# A minibinder for a nucleotidyltransferase family protein

The target is a nucleotidyltransferase family protein from Alphaproteobacteria.

Target sequence: MSGRAQDQHYRPEFVAALQLFARVSEAMHARGLQRPILVGGAAAELWSNSAVTTGDFDVCTTRQPELEEELQKLGFIRPSGAGAMLKGWVHPQLRLGFEVVAEVPMDGSIAPDRLRLVRPIGETGLFRVICVEDLIADRMGQYASGTAPDRREQARLLLSLHPDADLAYLERRTREESMGDYGVSDITD

Starting binder: MRRASRVRDRVDIPAGAPGRRELIEEVAREIADGRGPAVGGFDSEADAELLERLIAEFEAERR

Folding the sequences together gives this model.
Amino acid sequence: MSGRAQDQHYRPEFVAALQLFARVSEAMHARGLQRPILVGGAAAELWSNSAVTTGDFDVCTTRQPELEEELQKLGFIRPSGAGAMLKGWVHPQLRLGFEVVAEVPMDGSIAPDRLRLVRPIGETGLFRVICVEDLIADRMGQYASGTAPDRREQARLLLSLHPDADLAYLERRTREESMGDYGVSDITD
Amino acid sequence: MRRASRVRDRVDIPAGAPGRRELIEEVAREIADGRGPAVGGFDSEADAELLERLIAEFEAERR
């Protein structure tokens, strides 16, 4: 019989994007550099099994020039002319964008041991990603700004998909990112 | 045409989890059999490397 109708499945093109990011990350690691960290909407797609989708990968690294070298080796280009409105790198065949958005995630508020390692299957490389608790806190911080009303629903979905989340940590981080305005009860209700 | 469905799309293997090594072996077997997850999450590189090694080992056994 078929499995559950609501089983979350990754979009194949998102898995392909994760595989490319893992190759970039592994190439940096092979050079003795720290692995880059996935944040933002791609982290939301990762932790939601594509229930929340993204068009671009937002990445943190202290080694932006070296990351960009590895992107170029894989066929990414920096758009010019009409396409220059995007600030990142684009893969022309996959229509995948990467942007280095900071050196560290969330202004350095994330402890290094909270970062997770991810390996897309079919690829030998690993990359780092913010944990689901910090991602949810980021979503609630954007919601608190008043300009991103969909972020609270994303936070609710993410939390519902991760019943093992560290709620004490999530409470603290959500309050930190929302200037004290929101906590876990504002996600679950 | 029907295909074997995945057991899971993502597996998460946190450090210190009981049965961690058995889970890694099970997932590697699933992957080698073509029914494994698309994504693996880890707290340690050693566990991710173990998964990679076991996948290769089990794939070689199938040949």
């Amino acid at each position: 019989m078929s499995g559950r109708a609501q089983d979350q499945h990754y979009r194949p093109e998102f898995v392909a994007a994760l595989q490319l990011f893992a190759r970039v990350s592994e190439a940096m690691h092979a050079r003795g550099l720290q692995r880059p960290i996935l944040v933002g909407g791609a982290a939301a797609e990762l932790w939601s099994n594509s229930a929340v989708t993204t068009g671009d990968f937002d990445v943190c690294t202290t080694r932006q020039p070296e990351l960009e070298e590895e992107l170029q080796k894989l066929g990414f280009i920096r758009p010019s002319g009409a396409g220059a409105m995007l600030k990142g790198w684009v893969h022309p065949q996959l229509r995948l964008g990467f942007e280095v958005v900071a050196e560290v995630p969330m202004d350095g508020s994330i402890a290094p041991d909270r970062l997770r390692l991810v390996r897309p299957i079919g690829e030998t490389g690993l990359f780092r990603v913010i944990c689901v608790e910090d991602l949810i806190a980021d979503r609630m911080g954007q919601y608190a700004s008043g300009t991103a009303p969909d972020r609270r629903e994303q936070a609710r979905l993410l939390l519902s998909l991760h019943p093992d989340a560290d709620l004490a940590y999530l409470e603290r981080r959500t309050r930190e990112e929302s200037m004290g305005d929101y906590g876990v009860s504002d996600i679950t209700d | 045409m029907r295909r074997a469905s995945r057991v899971r799309d993502r597996v998460d293997i946190p450090a210190g989890a009981p049965g961690r090594r058995e889970l890694i072996e099970e997932v590697a077997r699933e992957i080698a059999d073509g029914r494994g997850p698309a994504v693996g999450g880890f707290d340690s590189e050693a566990d991710a490397e173990l998964l990679e090694r076991l996948i290769a080992e089990f794939e070689a056994e199938r040949r």

All structures and binding effects described here are computed, and none has been tested by experiment.

## The binder's strands and second helix

The first design substitutes D to N at binder position 12 and E to Q at position 52. D12 grazes target W47, and E52 rests against target R119 and T124. Computed binding goes down sharply, and the binder has no reliable placement. Both substitutions remove a negative charge, but neither can be singled out, and the starting binder remains the working design.

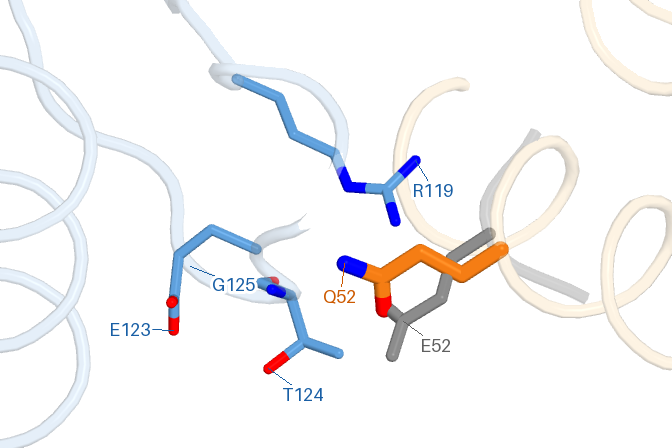
E to Q at position 52, overlaid on the starting pose near target R119 and T124, with the old side chain gray, the new orange and target residues blue. Each close-up shows one of several predicted models, with close polar atoms joined by dashes; the text follows the consensus of the predictions, so the two can differ.

Next comes G to V at position 40, in the third strand, where glycine forms a backbone hydrogen bond with target R119. The modelled interface improves greatly, and this becomes the working design. The backbone bond persists and binder V39 gains contact with target L46, although some packing on target V15, I121 and L126 disappears. Valine favors an extended backbone, so it probably steadies the strand pairing.

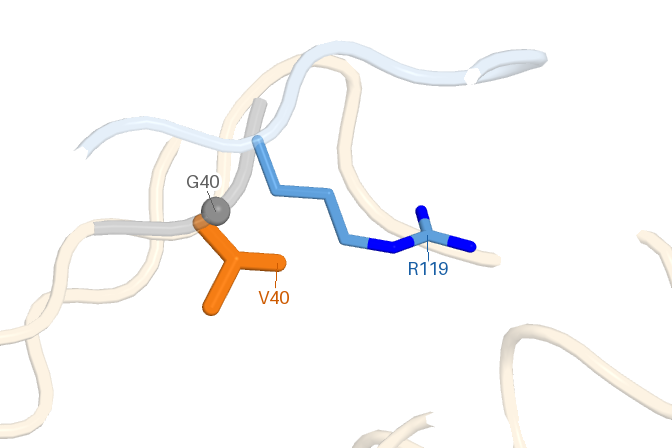
G to V at position 40, beside target R119.

In the preceding loop, G to P at position 36 replaces a residue that only brushes target I121. The predicted effect is neutral. Proline sits against I121, but the added contact apparently counts for little, and glycine stays.

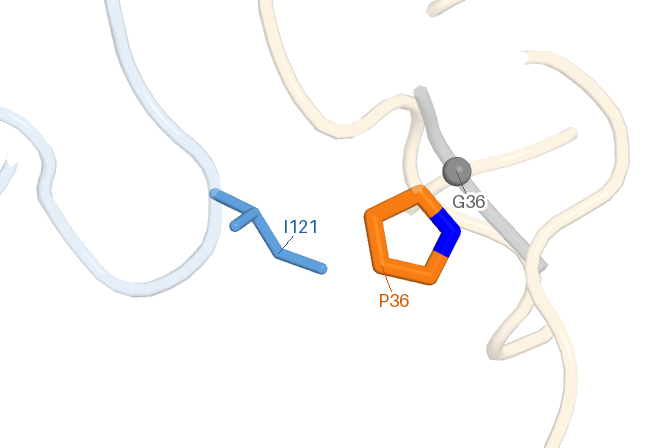
G to P at position 36, near target I121.

The following design combines A to L at position 48 with E to Q at position 52, both in the second helix. A48 touches target L126, while E52 now forms a salt bridge with target R119 and contacts T124. The result is far inferior by the score and is dropped. L48 reaches R119 as well as L126, and Q52 keeps T124 but loses the bridge. Leucine may crowd R119, or glutamine may fit poorly; the pair cannot be separated.

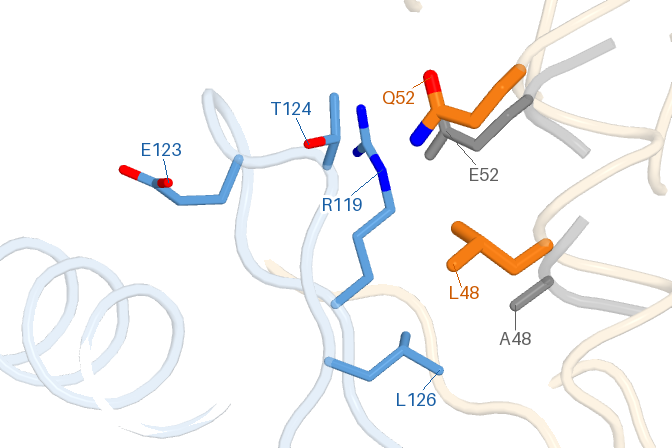
A to L at position 48 and E to Q at 52, with target R119, T124 and L126.

## The surface around target Y10 and W47

V to Y at position 39 alters a strand residue lying against target Y10 and L46. The modelled interface deteriorates severely, so valine is kept. Tyrosine adds contact with target V118, but binder R10 loses its hydrogen bonds to target Y10 and the L46 backbone, along with its packing on W47. The large ring probably displaces this neighboring network.

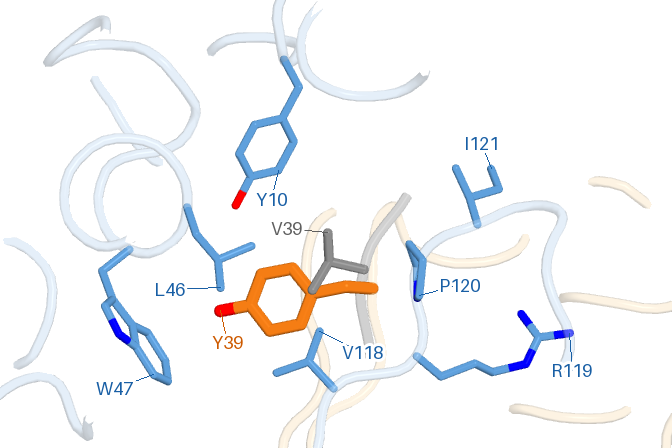
V to Y at position 39, among target Y10, L46, W47 and V118.

With R to Y at position 10, the substitution falls on the arginine that hydrogen-bonds to target Y10, N49 and the L46 backbone and leans on W47. Computed binding holds level, and arginine stays. The binder's tyrosine lies against target W47, N49 and H162 and hydrogen-bonds to H162, while V39 loses target L46. The new contacts seem to offset the old.

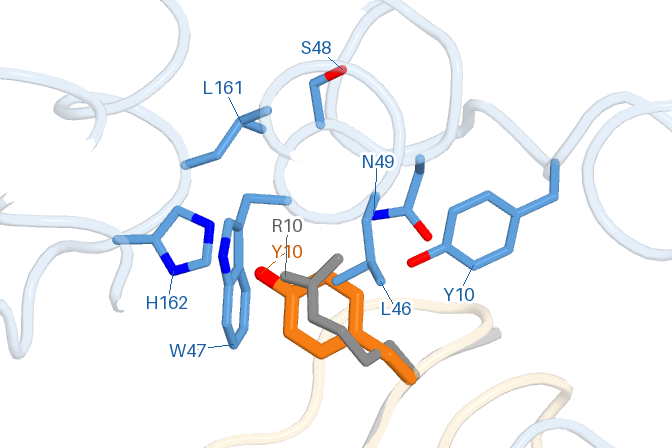
R to Y at position 10, near target W47, N49 and H162.

## The target strand from R116 to R119

I to V at position 31 comes with V to I at position 40. I31, in the first helix, skims target R119, and V40 pairs with that residue's backbone. The score is essentially unchanged, and neither is adopted. V31 still skims R119, while I40 keeps the pairing and adds packing. Isoleucine is β-branched like valine, so it plausibly supports the strand equally well.

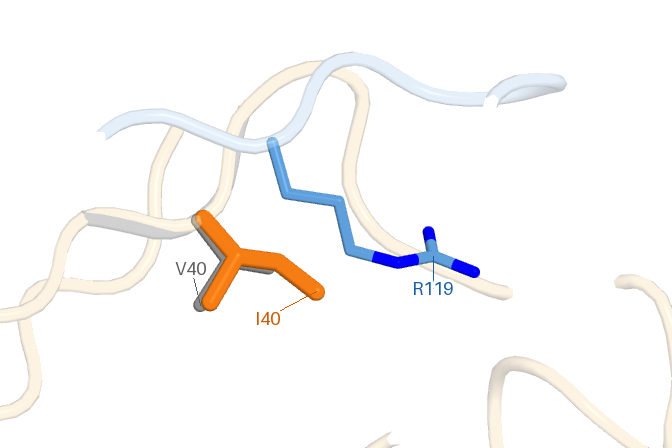
V to I at position 40, beside target R119.

Another design pairs F to V at position 42 with E to D at position 52. F42 bonds to target L117 through the backbone, and E52 engages target R119 and T124. The modelled interface is about as good as before, so the working design stands. V42 keeps the backbone bond and nestles against L117; D52 keeps the salt bridge but loses T124. The aromatic ring appears dispensable.

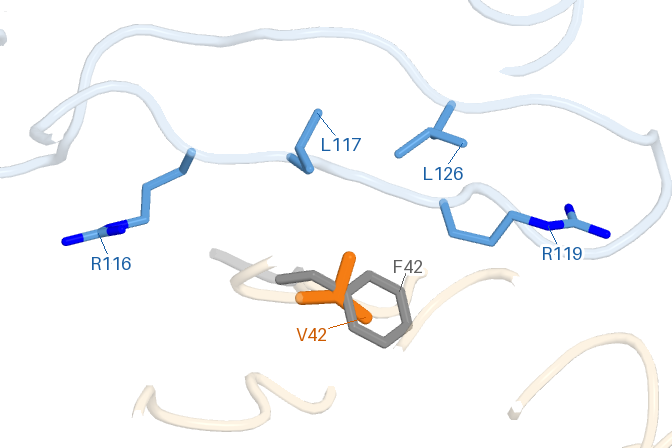
F to V at position 42, near target R116, L117 and R119.

Two loops change with R to G at position 8 and D to E at position 43. R8 has no consistent target contact, while D43 lies against target R116 in a salt bridge. Computed binding goes up, and both substitutions enter the working design. E43 preserves these contacts, and G8 lightly touches target Q8 and N49. Binder D9 and R10 gain hydrogen bonds to the backbones of target Q8 and W47, respectively, although binder R2 approaches the like charge of R116. Glycine may let the loop settle, or glutamate's reach may help; the credit cannot be divided.

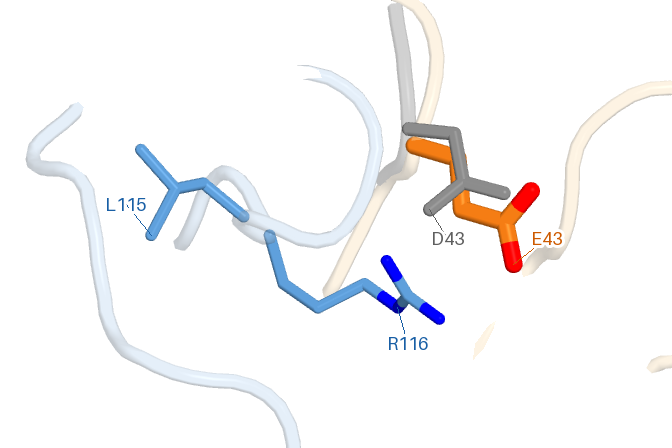
D to E at position 43, beside target R116.

## The binder's N-terminal region

S to K at position 5 and D to N at position 47 replace binder residues with no lasting target contact. The predicted effect is negligible, and both are left behind. K5 forms a salt bridge with target D164, which binder R2 also touches, while N47 stays clear of the target. A bridge exposed to water often contributes little, which may apply here.

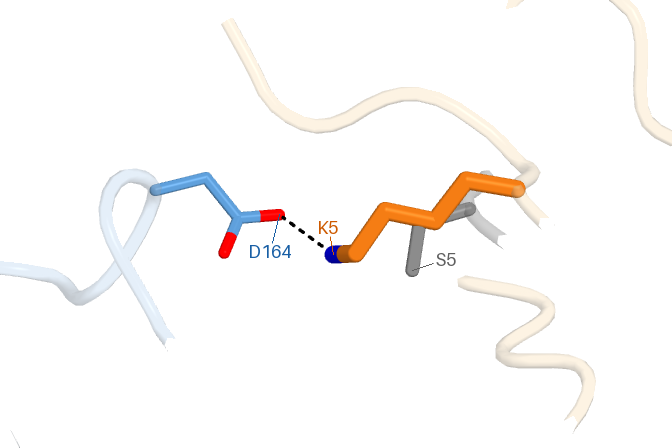
S to K at position 5, near target D164.

D to E at position 12 lengthens a side chain at the fringe of target W47. Computed binding hardly moves, and aspartate is retained. E12 packs against W47, but binder R10 loses its bond to the target L46 backbone, perhaps an even trade.

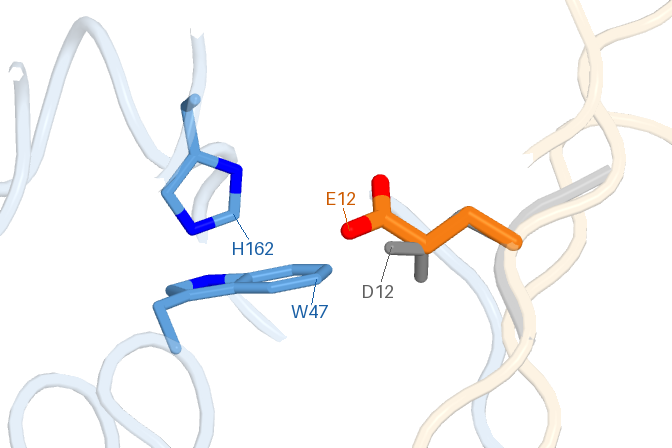
D to E at position 12, near target W47 and H162.

S to K at position 5 is then made alone, again replacing a serine without a stable contact. The design is neither superior nor inferior by the score, so serine stays. The bridge to target D164 returns, while binder D9 loses its backbone bond to target Q8. Even in isolation, the lysine offers no net predicted gain.

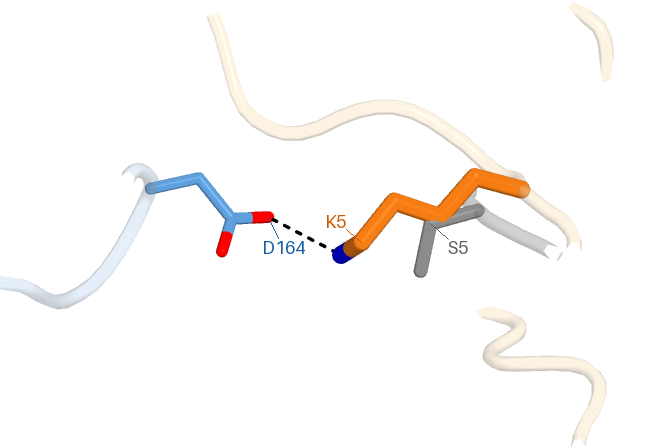
S to K at position 5 alone, with target D164.

## The binder's helices

F to V at position 58 shrinks a second-helix residue that does not regularly meet the target. The modelled interface is much the same, and F58 remains. Valine makes no steady contact either, which likely explains the indifference.

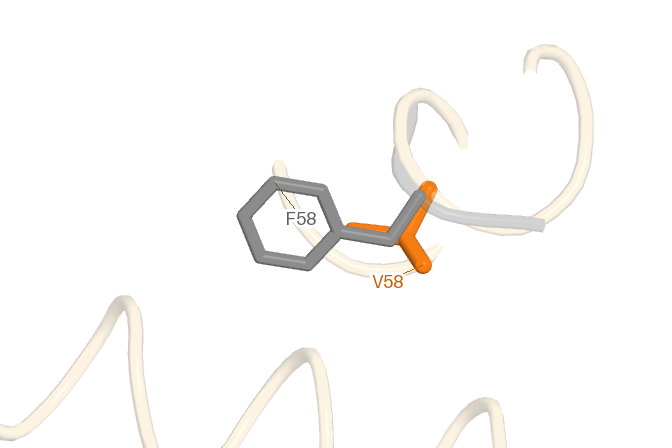
F to V at position 58, with no target residue nearby.

E to N at position 45 and E to A at position 52 replace the salt-bridge partners of target R35 and R119; E52 also touches target T124. Computed binding stays about level, and the glutamates are kept. N45 rests on target L117, and A52 loses steady contact. Neither bridge seems essential, so lost charge at position 52 is unlikely by itself to explain the earlier glutamine designs.

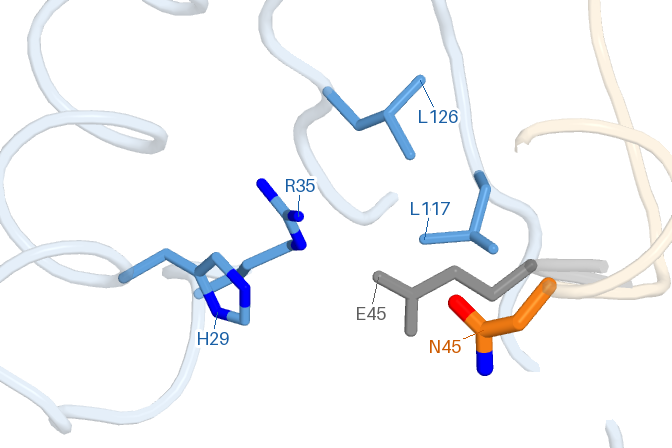
E to N at position 45, near target R35 and L117.

A to V at position 32 enlarges a first-helix residue with no persistent target contact. The predicted effect is again neutral, and alanine stays. Valine also fails to engage the target, presumably leaving the interface undisturbed.

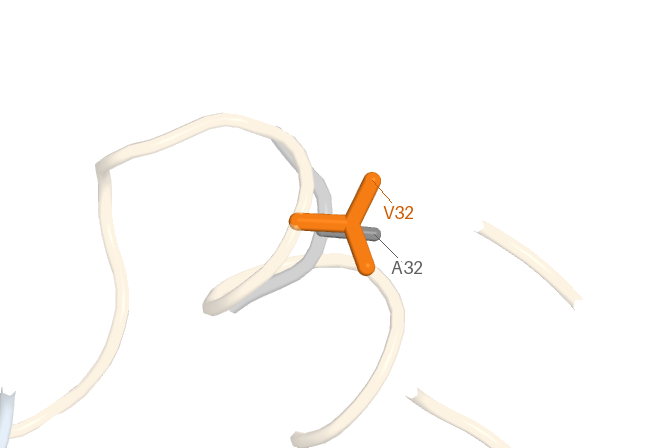
A to V at position 32, with no target residue nearby.

P to V at position 37 accompanies E to K at position 45. P37, in a loop, just reaches target I121, and E45 bridges to target R35. The predicted effect is negative, and the pair is discarded. V37 still only brushes I121, while K45 loses the bridge and grazes target H29 and L117. Binder I31 gains contact with I121, and V39 loses target L46. Since neutral asparagine is tolerated at 45, repulsion from R35 is a plausible cause, though removing the proline may also matter.

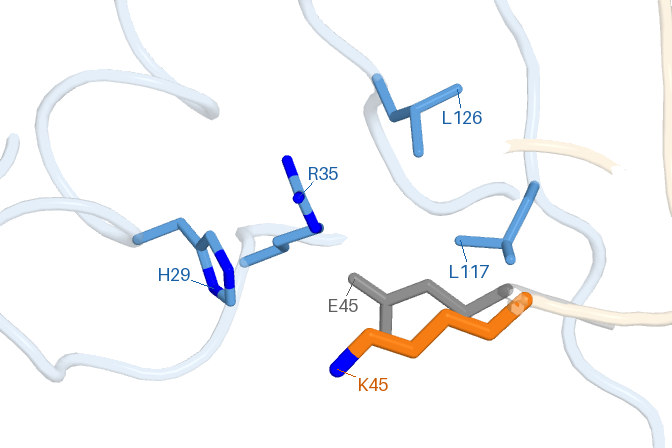
E to K at position 45, near target H29, R35 and L117.

## The complete interface

The best design carries R to G at position 8, G to V at position 40 and D to E at position 43. It is far superior to the start by the score, with a confidently predicted interface.

Final binder: MRRASRVGDRVDIPAGAPGRRELIEEVAREIADGRGPAVVGFESEADAELLERLIAEFEAERR

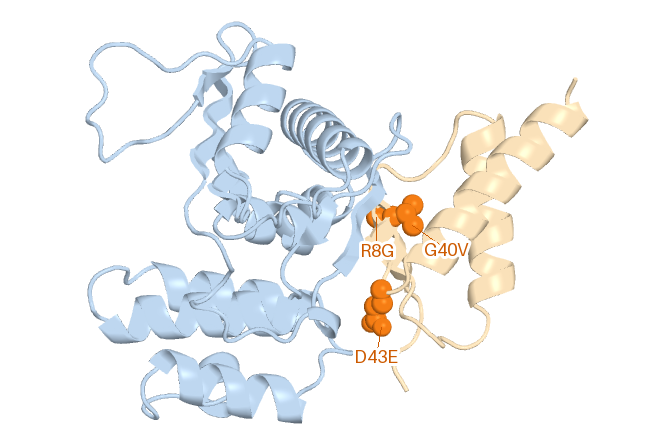
The final complex, with the target pale blue, the binder pale orange and the side chains that differ from the start as orange spheres.

The predictions favor a binder that pairs backbone to backbone with the target, through positions 38, 40 and 42 against target I121, R119 and L117. Position 40 suits a β-branched side chain far better than glycine. Position 39 suits a compact hydrophobic residue against target Y10 and L46, and tyrosine is best avoided there.

Binder D9 and R10 hold the neighboring surface, spanning target Q8 to Y10 and L46, W47 and N49. Position 10 accepts arginine or tyrosine, both large and able to hydrogen-bond. Glycine at 8 is favored together with glutamate at 43, which faces target R116.

Acidic residues at 45 and 52 complement target R35 and R119, although some neutral replacements are tolerated. The predictions caution against lysine at 45, leucine at 48 and glutamine at 52, each seen only alongside another substitution. Extra contacts at the margins bring no computed advantage.